# Designing a minibinder against BioC

The target is the bacterial biotin biosynthesis protein BioC.

Target sequence: MATVNKQAVAAAFGRAASGYTQHDELQRRCADLLLRQLARRDFAQVLDAGCGPGSMSRYWREAGSVVTALDLSAGMLAQAQRNDAAQHYLLGDIEALPLPDACVDLAWSNLAVQWCDDLRAAIGELYRVARPGGRVAFSTLLADSLPELNQAWQAIDDRPHANRFLSEAAVRAALRGLRATARFIRLACRSPMR

Starting minibinder: MSSEKFRVVRIYRGLLLEPDGKPYLIVLRLEDEDGKKKYYQIKIKASKEDLEKIIEKFKGKNLSEVLKILADLKKYYKNVEVKELEVSE

The predicted pose of the binder on its target:
Amino acid sequence: MATVNKQAVAAAFGRAASGYTQHDELQRRCADLLLRQLARRDFAQVLDAGCGPGSMSRYWREAGSVVTALDLSAGMLAQAQRNDAAQHYLLGDIEALPLPDACVDLAWSNLAVQWCDDLRAAIGELYRVARPGGRVAFSTLLADSLPELNQAWQAIDDRPHANRFLSEAAVRAALRGLRATARFIRLACRSPMR
Amino acid sequence: MSSEKFRVVRIYRGLLLEPDGKPYLIVLRLEDEDGKKKYYQIKIKASKEDLEKIIEKFKGKNLSEVLKILADLKKYYKNVEVKELEVSE
Repeated sequence: MATVNKQAVAAAFGRAASGYTQHDELQRRCADLLLRQLARRDFAQVLDAGCGPGSMSRYWREAGSVVTALDLSAGMLAQAQRNDAAQHYLLGDIEALPLPDACVDLAWSNLAVQWCDDLRAAIGELYRVARPGGRVAFSTLLADSLPELNQAWQAIDDRPHANRFLSEAAVRAALRGLRATARFIRLACRSPMR
Repeated sequence: MSSEKFRVVRIYRGLLLEPDGKPYLIVLRLEDEDGKKKYYQIKIKASKEDLEKIIEKFKGKNLSEVLKILADLKKYYKNVEVKELEVSE
């Protein structure tokens, strides 16, 4: 067995503004920051876990990678296919990837793992499918990134609704014992006039 | 050989979107007592109901039982692809 030389690059973003409504801009900005932390672009096999309509799948494909685009949403995956974003399109769950150990050079997941039921399981699957010498790169939103949503839910319903959003402590706990570099970045609030 | 030492310990499922259809993908992970792993990938065009029945057949089976189930699937379904997947280190 080769020594474990997989390394994760993680970015966790706090965002607080209700006026920050352009989902594509947030996705792009988080991806750009994650790309800077990753530094390499020369991955032969890439998994885009939580690919959405496939913008990052397309980025990796155009960089020369063979890309498998995976999403739990059939609608999103069909859109990625219409966009010709990847070589393979797989409907599946990040927490139980239908892939063998050590089959990709990069396991990439931008703003997707916060929707998983078990963050440790999701990160564990990304690590599992990455080859020795490969990379895991993921980003997520923290609980404080959506305070207006939590306030609106509590005003309508007196039950707690925030337990699906991640705390910084939960992200640190999920990375415990893994070779990882994590950045915790607070995004500036955007003006509601945009 | 030691085929009876390997048992199915995990079953993964997915759905592929291909130009000519949407086959299900089943990935079986088998482990022996030492933790050595074998993977089988099954690509099959079947109903969701049939998929659930197929997956149930594999649960807890040893490798010789798995191989028999795979042979039966190839007889019963027209478009079954089976691969033993190499595990990289």

All structures and binding effects here are model predictions, and experiments might show something different.

## 1. Binder positions 39 and 89

The first step changes tyrosine 39 to lysine and glutamate 89 to tyrosine. Tyr39 rests against the target's Pro100 and Asp101 and hydrogen-bonds to the latter, while Glu89 only grazes the target's Pro132.

Predicted affinity falls sharply, and no reliable bound structure emerges. Losing an aromatic ring against the proline is the likelier cause, though the replacements are not tested separately.

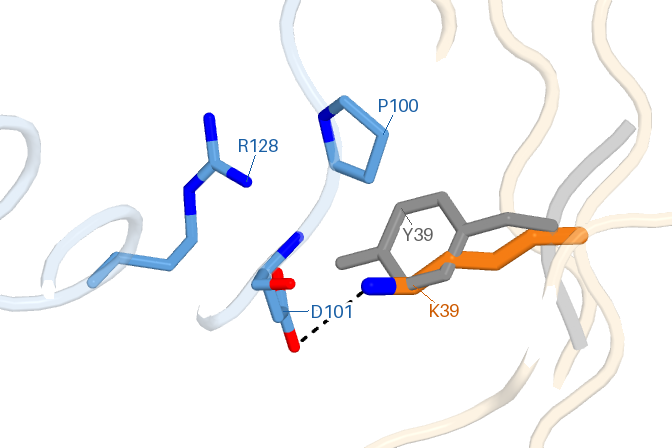
Tyrosine 39 to lysine near the target's Pro100, Asp101 and Arg128, with the old side chain gray, the new one orange and target residues blue. Throughout, dashed lines are the polar contacts of just the one model drawn; only those that persist from model to model count as bonds in the text.

## 2. Binder positions 27 and 89

Next come valine 27 to phenylalanine and glutamate 89 to threonine. Val27, on the second strand, touches the target's Pro98; Glu89 is peripheral.

Predicted binding is reduced, so the starting design remains the baseline. Phe27 extends to the target's Leu99 and Pro100, and Thr89 makes no lasting contact. The binder gains polar interactions with Asp101, but its Tyr12 loses Ala96 and its Leu17 loses Gln81. A rigid ring may fit here only by disturbing other contacts.

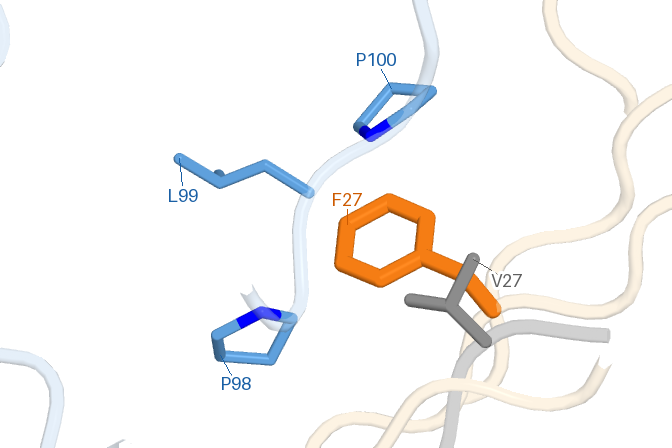
Valine 27 to phenylalanine beside the target's Pro98, Leu99 and Pro100.

## 3. Binder positions 15 and 27

This step changes leucine 15 to isoleucine and valine 27 to methionine. Leu15 lies against the target's Leu91, their backbones hydrogen-bonded, and Val27 meets Pro98.

Predicted affinity rises, and both replacements enter the baseline. Ile15 keeps the same contacts, while Met27 spans Pro98, Leu99 and Pro100. Phenylalanine reaches these too, but flexible methionine may cover them with less disruption. Isoleucine's preference for strands could also contribute.

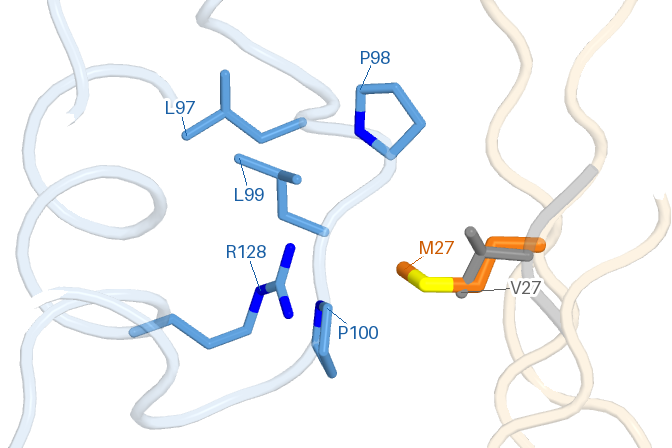
Valine 27 to methionine, with the target's Leu97 through Pro100 and Arg128.

## 4. Binder positions 37 and 88

The replacements are lysine 37 to glutamine and serine 88 to isoleucine. Lys37 forms a salt bridge with the target's Asp101, and Ser88 brushes Asp101 and Ala102.

Predicted affinity is much lower. Gln37 now hardly reaches Asp101, and Ile88 only skims Ala102. Neutral glutamine cannot supply the charge pairing, which probably explains much of the drop.

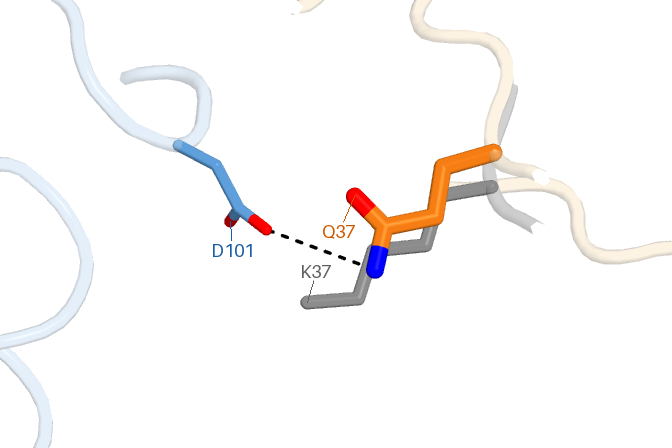
Lysine 37 to glutamine opposite the target's Asp101.

## 5. Binder positions 17 and 29

Here the step is leucine 17 to glutamate with arginine 29 to aspartate. Leu17 nestles against Leu77 and Gln81 on a target helix, and its backbone bonds to that of the target's Tyr89. Arg29 sits near the similarly charged Arg128.

The result is a large fall in predicted affinity, with no dependable docking. Putting a carboxylate against Leu77 plausibly costs more than relieving the arginine repulsion could repay, although Asp29 may do its own damage.

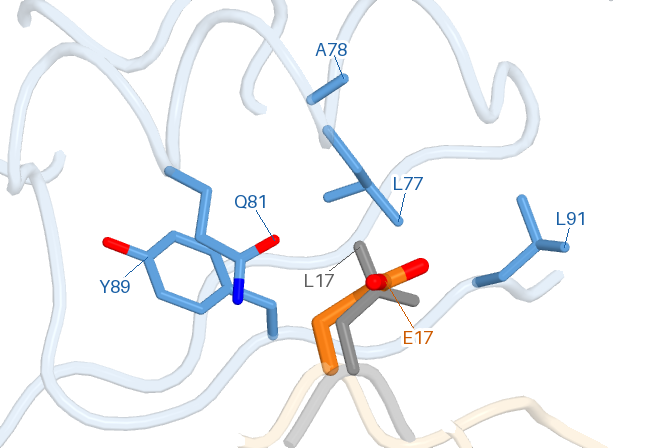
Leucine 17 to glutamate among the target's Leu77, Ala78, Gln81, Tyr89 and Leu91.

## 6. Binder positions 12 and 79

This step pairs tyrosine 12 to arginine with asparagine 79 to aspartate. Tyr12, on the first strand, covers the target's Ala96, Leu97, Pro98 and Arg128. Asn79 has no persistent contact.

Predicted binding is improved, and both are carried forward. Arg12 still lies along Ala96 to Pro98, adding a hydrogen bond to the Leu97 backbone and a salt bridge with Glu125. Asp79 stays off the interface. Arginine's long stem and polar tip seem to suit this mixed surface, despite the nearby positive Arg128. Elsewhere, the binder's Arg10 loses its bond to the Glu95 backbone and approaches Arg128, Arg29 moves away from it, and Leu17 stops packing against Gln81.

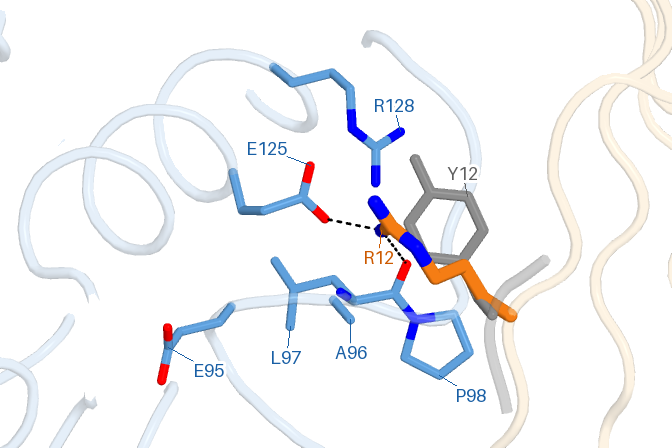
Tyrosine 12 to arginine, with the target's Glu95 through Pro98, Glu125 and Arg128.

## 7. Binder positions 13, 37 and 85

Three replacements come together: arginine 13 to lysine, lysine 37 to arginine and leucine 85 to tyrosine. On the target, Arg13 grazes Pro98, Lys37 pairs with Asp101, and Leu85 leans on Pro100.

Predicted affinity is higher, and all three join the baseline. Each new residue keeps its predecessor's partner, while Arg12 loses its packing against Leu97, so the contacts alone do not explain the gain. Arginine may grip the carboxylate better, or tyrosine may offer the proline a broader face.

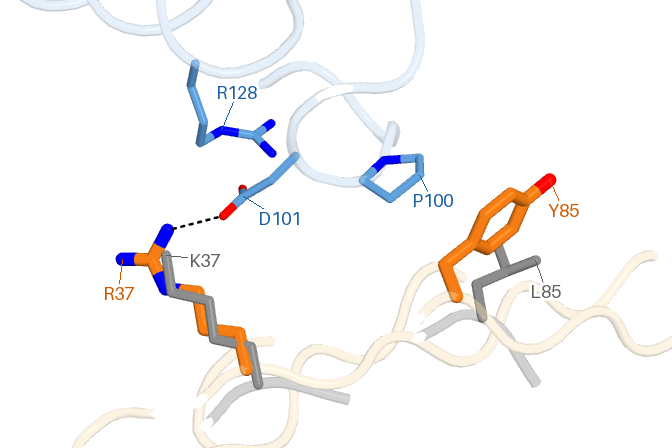
Lysine 37 to arginine and leucine 85 to tyrosine, near the target's Pro100, Asp101 and Arg128.

## 8. Binder positions 16 and 85

The step changes leucine 16 to threonine and tyrosine 85 to phenylalanine. Leu16 sits against the target's Leu90, and Tyr85 against Pro100.

Predicted binding is greatly reduced, and the binder finds no convincing placement. Phenylalanine preserves the ring at 85, so suspicion falls mainly on threonine, which is shorter and more polar than the leucine that meets Leu90.

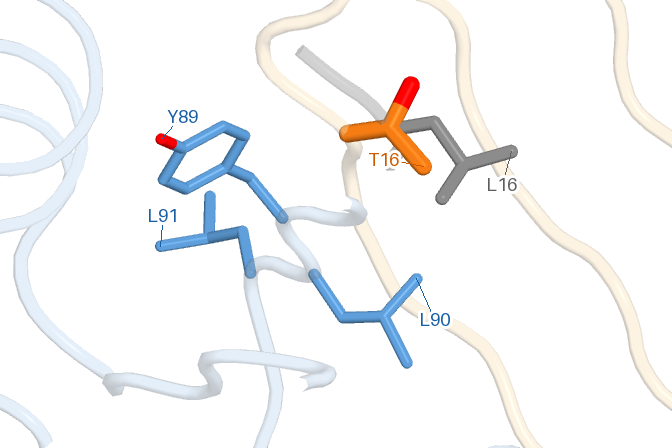
Leucine 16 to threonine beside the target's Tyr89, Leu90 and Leu91.

## 9. Binder positions 20 and 86

Next are aspartate 20 to serine, in a loop, and glutamate 86 to aspartate, on the fourth strand. Neither original residue holds a contact with BioC.

Predicted binding is essentially unchanged, and the baseline stays. The new side chains also remain clear of the target, which presumably explains the indifference.

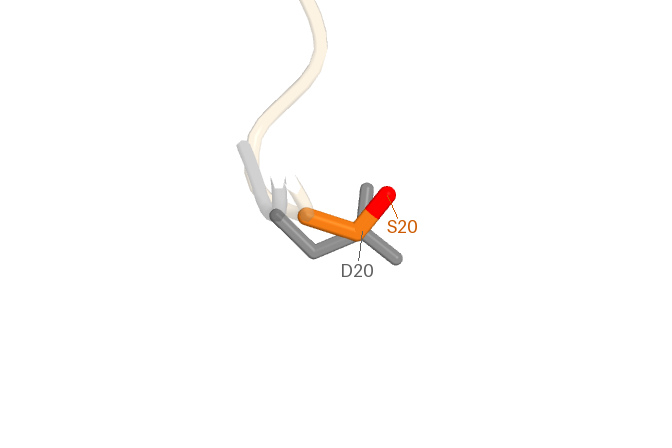
Aspartate 20 to serine, with no target residue close enough to draw.

## 10. Binder positions 12, 25 and 37

This step combines arginine 12 to glycine, leucine 25 to phenylalanine and arginine 37 to glutamate. Arg12 engages the target's Ala96 to Pro98 and Glu125, Leu25 touches Leu90, and Arg37 pairs with Asp101.

Predicted affinity falls steeply, leaving no trustworthy complex. Any of the three could be responsible: glycine removes a side chain and can weaken a strand, phenylalanine may crowd Leu90, and glutamate should repel Asp101.

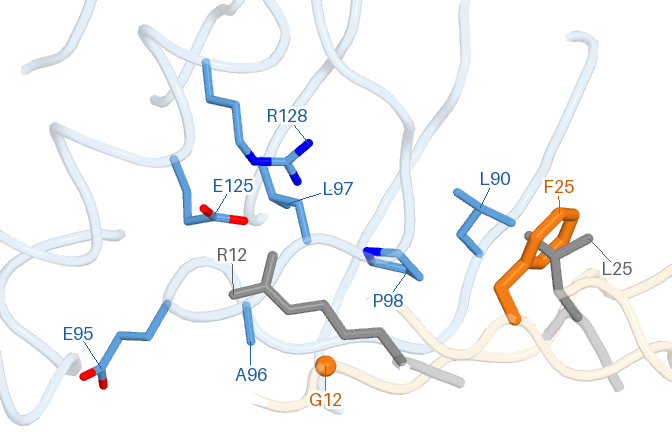
Arginine 12 to glycine and leucine 25 to phenylalanine, with the target's Leu90, Glu95 through Pro98, Glu125 and Arg128.

## 11. Binder positions 1 and 70

The replacements are methionine 1 to glycine, at the terminus, and leucine 70 to lysine, in the second helix. Both original residues lie off the interface.

Predicted affinity holds about level, and neither is kept. Gly1 and Lys70 gain no target partners, so there is little for binding to respond to.

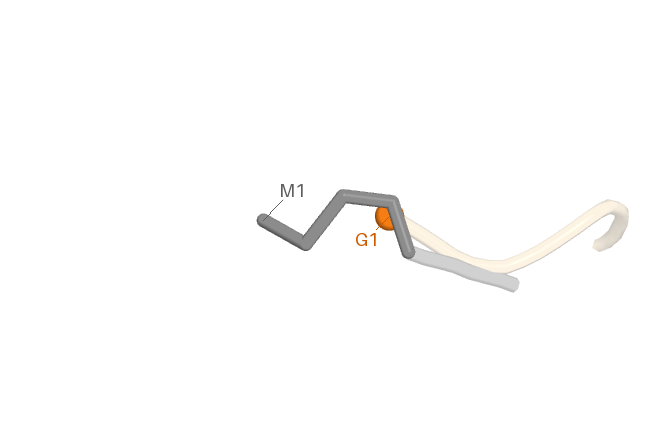
Methionine 1 to glycine, too far from the target for any of its residues to appear.

## 12. Binder positions 10, 39 and 89

Here the changes are arginine 10 to methionine, tyrosine 39 to isoleucine and glutamate 89 to phenylalanine. Arg10 is near the target's Arg128. Tyr39 covers Pro100 and Asp101 and hydrogen-bonds to both Asp101 and Arg128, while Glu89 has no stable partner.

Predicted affinity is lower. Met10 packs against Arg128, Phe89 skims Asp101, and Ile39 keeps the packing but neither hydrogen bond. The binder's Arg29 gains a salt bridge with Asp101, and Arg12 trades its bond to Leu97 for packing. Together with step 1, this suggests that position 39 benefits from both tyrosine's ring and its hydroxyl.

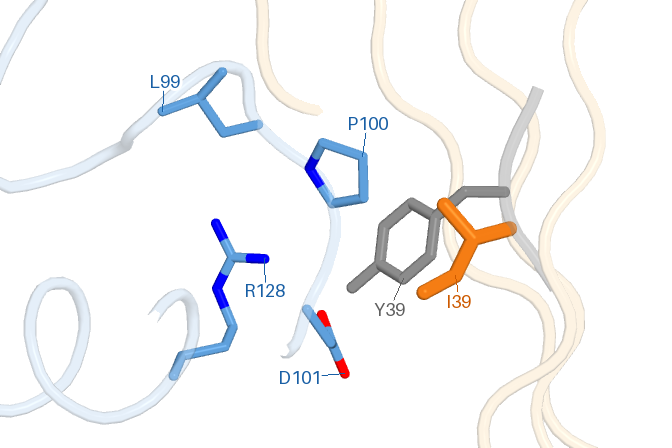
Tyrosine 39 to isoleucine by the target's Leu99, Pro100, Asp101 and Arg128.

## 13. Binder positions 34 and 89

This step makes aspartate 34 to glutamate and glutamate 89 to glutamine. Both are loop positions without a lasting target contact.

Predicted binding stays much the same, as does the lack of contacts, and the baseline stands. The charge at the binder's position 89 appears dispensable.

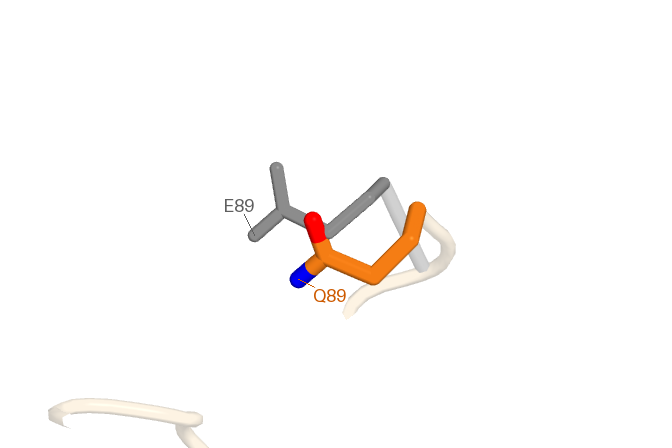
Glutamate 89 to glutamine, with no target residue in drawing range.

## 14. Binder positions 34 and 41

Aspartate 34 to glutamate returns, now with glutamine 41 to glutamate on the third strand. Neither starting residue engages BioC.

There is no appreciable change in predicted affinity, and the pair is set aside. Neither glutamate finds a partner, so the added charge probably sits too far away to matter.

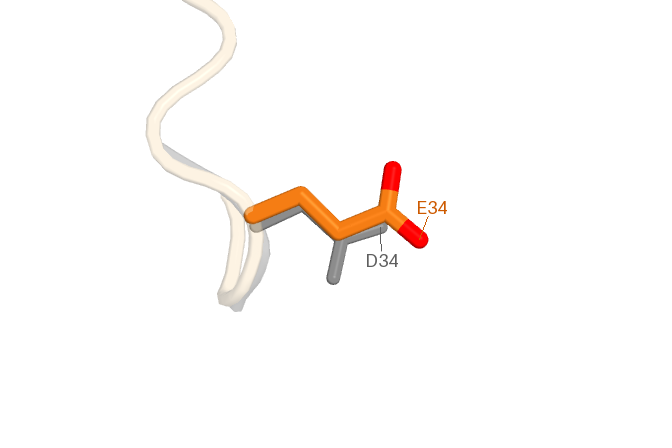
Aspartate 34 to glutamate, with no target residue near enough to show.

## 15. Binder positions 12, 15 and 89

The step applies arginine 12 to methionine, isoleucine 15 to valine and glutamate 89 to glutamine. Arg12 lies over the target's Ala96 and Pro98 and bonds to Leu97 and Glu125. Ile15 pairs with Leu91, and Glu89 is free.

Predicted affinity is about the same, so the baseline is retained. Met12 covers Ala96 to Pro98 without polar bonds, Val15 preserves the Leu91 contacts, and Gln89 stays free. The binder's Arg10 regains the Glu95 backbone and Leu17 packs against Gln81 again, while Met27 loses Pro100. The Glu125 salt bridge thus looks replaceable, perhaps because recovered contacts and less repulsion from Arg128 compensate.

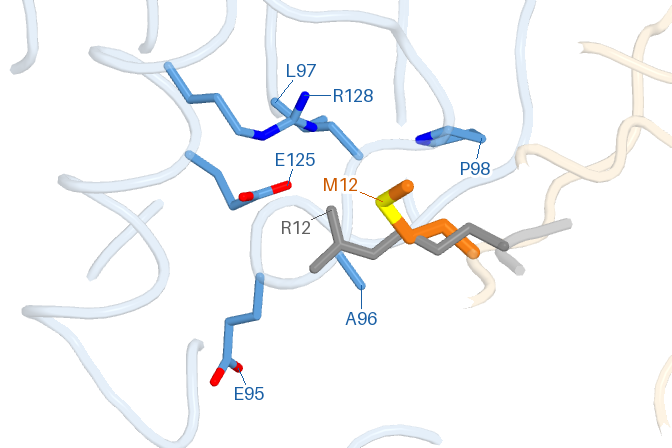
Arginine 12 to methionine near the target's Glu95 through Pro98, Glu125 and Arg128.

## 16. Binder positions 13 and 71

Next come lysine 13 to arginine and alanine 71 to glutamate. Lys13 only brushes the target's Pro98, and Ala71 sits in a helix off the interface.

Predicted binding is practically unchanged, and neither is adopted. Arg13 makes the same glancing contact and Glu71 makes none. This reversal suggests that the gain in step 7 comes mainly from position 37, position 85 or both.

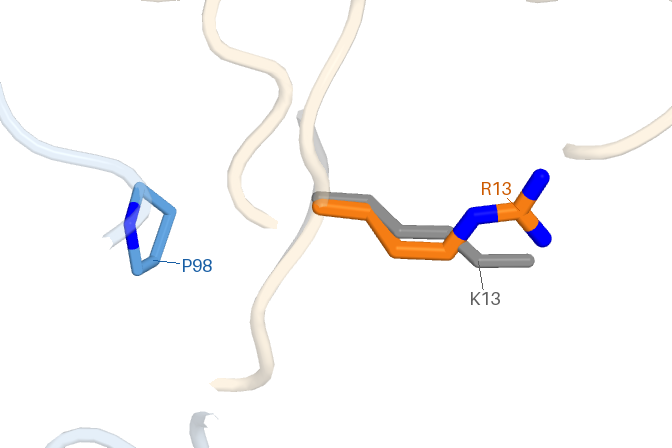
Lysine 13 to arginine next to the target's Pro98.

## 17. Binder positions 12, 25 and 27

The replacements are arginine 12 to histidine, leucine 25 to valine and methionine 27 to glutamine. On the target, Arg12 reaches Ala96 to Pro98 and Glu125, Leu25 meets Leu90, and Met27 covers Pro98 to Pro100.

Predicted affinity drops a long way, and the binder shifts position. His12 keeps the packing and the Leu97 bond but not the salt bridge. Val25 leaves Leu90 and just grazes Pro98, Gln27 gives up Pro100 while bonding to the Leu99 backbone, and Tyr39 loses its bond to Arg128. Since step 15 tolerates losing the salt bridge, reduced hydrophobic coverage from 25 and 27 is the likelier cause.

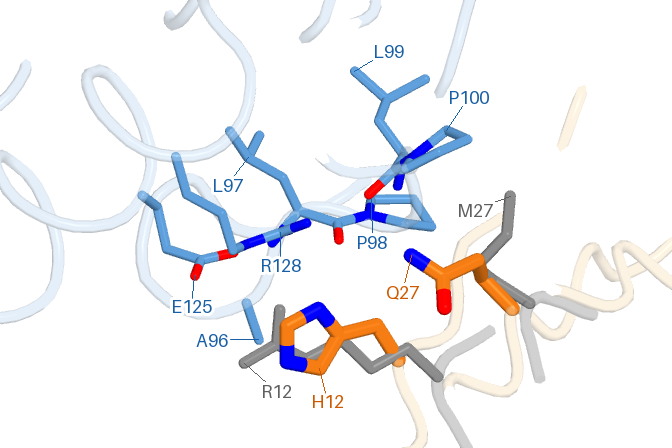
Arginine 12 to histidine and methionine 27 to glutamine, with the target's Ala96 through Pro100, Glu125 and Arg128.

## 18. Binder positions 12 and 17

This step changes arginine 12 to tyrosine and leucine 17 to isoleucine. Arg12 has its contacts with the target's Ala96 to Pro98 and Glu125. Leu17 rests on Leu77 and Ala78, with its backbone bonded to Gln81 and Tyr89.

Predicted affinity falls, and both are dropped. Tyr12 packs against Ala96 to Pro98 and Arg128 without arginine's polar bonds, although the binder's Arg10 picks up Glu95 and Glu125. Ile17 keeps Leu77 and Tyr89 but loses Ala78 and Gln81, and Leu25 comes off Leu90. Undoing the arginine from step 6 may contribute, as may isoleucine's different branching against the helix.

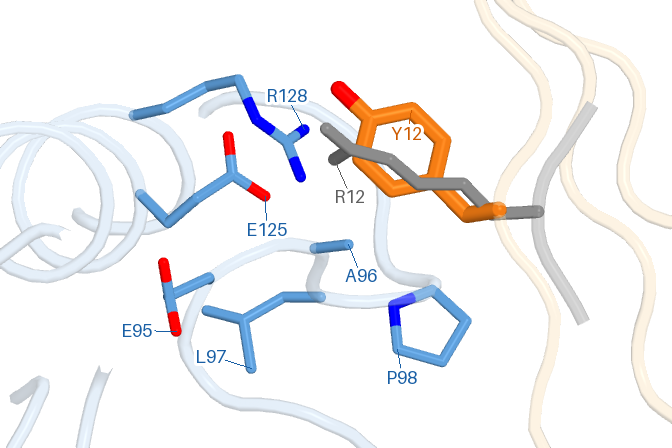
Arginine 12 to tyrosine beside the target's Glu95 through Pro98, Glu125 and Arg128.

## The best design and what BioC favors

The best design is the baseline from step 7, with a confidently modelled interface and much higher predicted affinity than the start. It carries Arg12, Lys13, Ile15, Met27, Arg37, Asp79 and Tyr85.

Final sequence: MSSEKFRVVRIRKGILLEPDGKPYLIMLRLEDEDGKRKYYQIKIKASKEDLEKIIEKFKGKNLSEVLKILADLKKYYKDVEVKEYEVSE

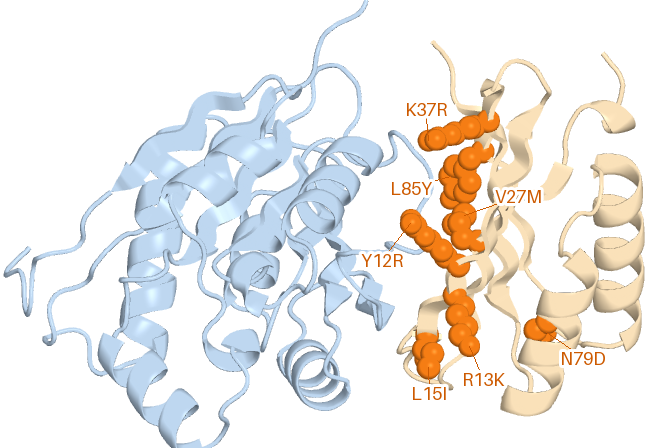
The whole final complex, with the target pale blue, the binder pale orange and side chains that differ from the start as orange spheres.

Because replacements come in groups, individual preferences are inferences. The predictions favor backbone pairing from binder positions 15 and 17 to the target's Leu91 and Tyr89, supported by aliphatic side chains: isoleucine or valine at 15, leucines at 16 and 25 against Leu90, and leucine at 17 against Leu77 and Ala78.

Along the target's Ala96 to Asp101 loop, they favor long, flexible side chains, with arginine or methionine at 12 and methionine at 27. Tyrosines at 39 and 85 suit Pro100, and a positive charge at 37 suits Asp101.

They argue against polar or charged side chains at 16 and 17, resizing Leu25, phenylalanine or glutamine at 27, glycine at 12, replacing Tyr39, and a neutral or acidic residue at 37. The changes tried at binder positions 1, 20, 34, 41, 70, 71 and 86, all without target contacts, offer no predicted gain.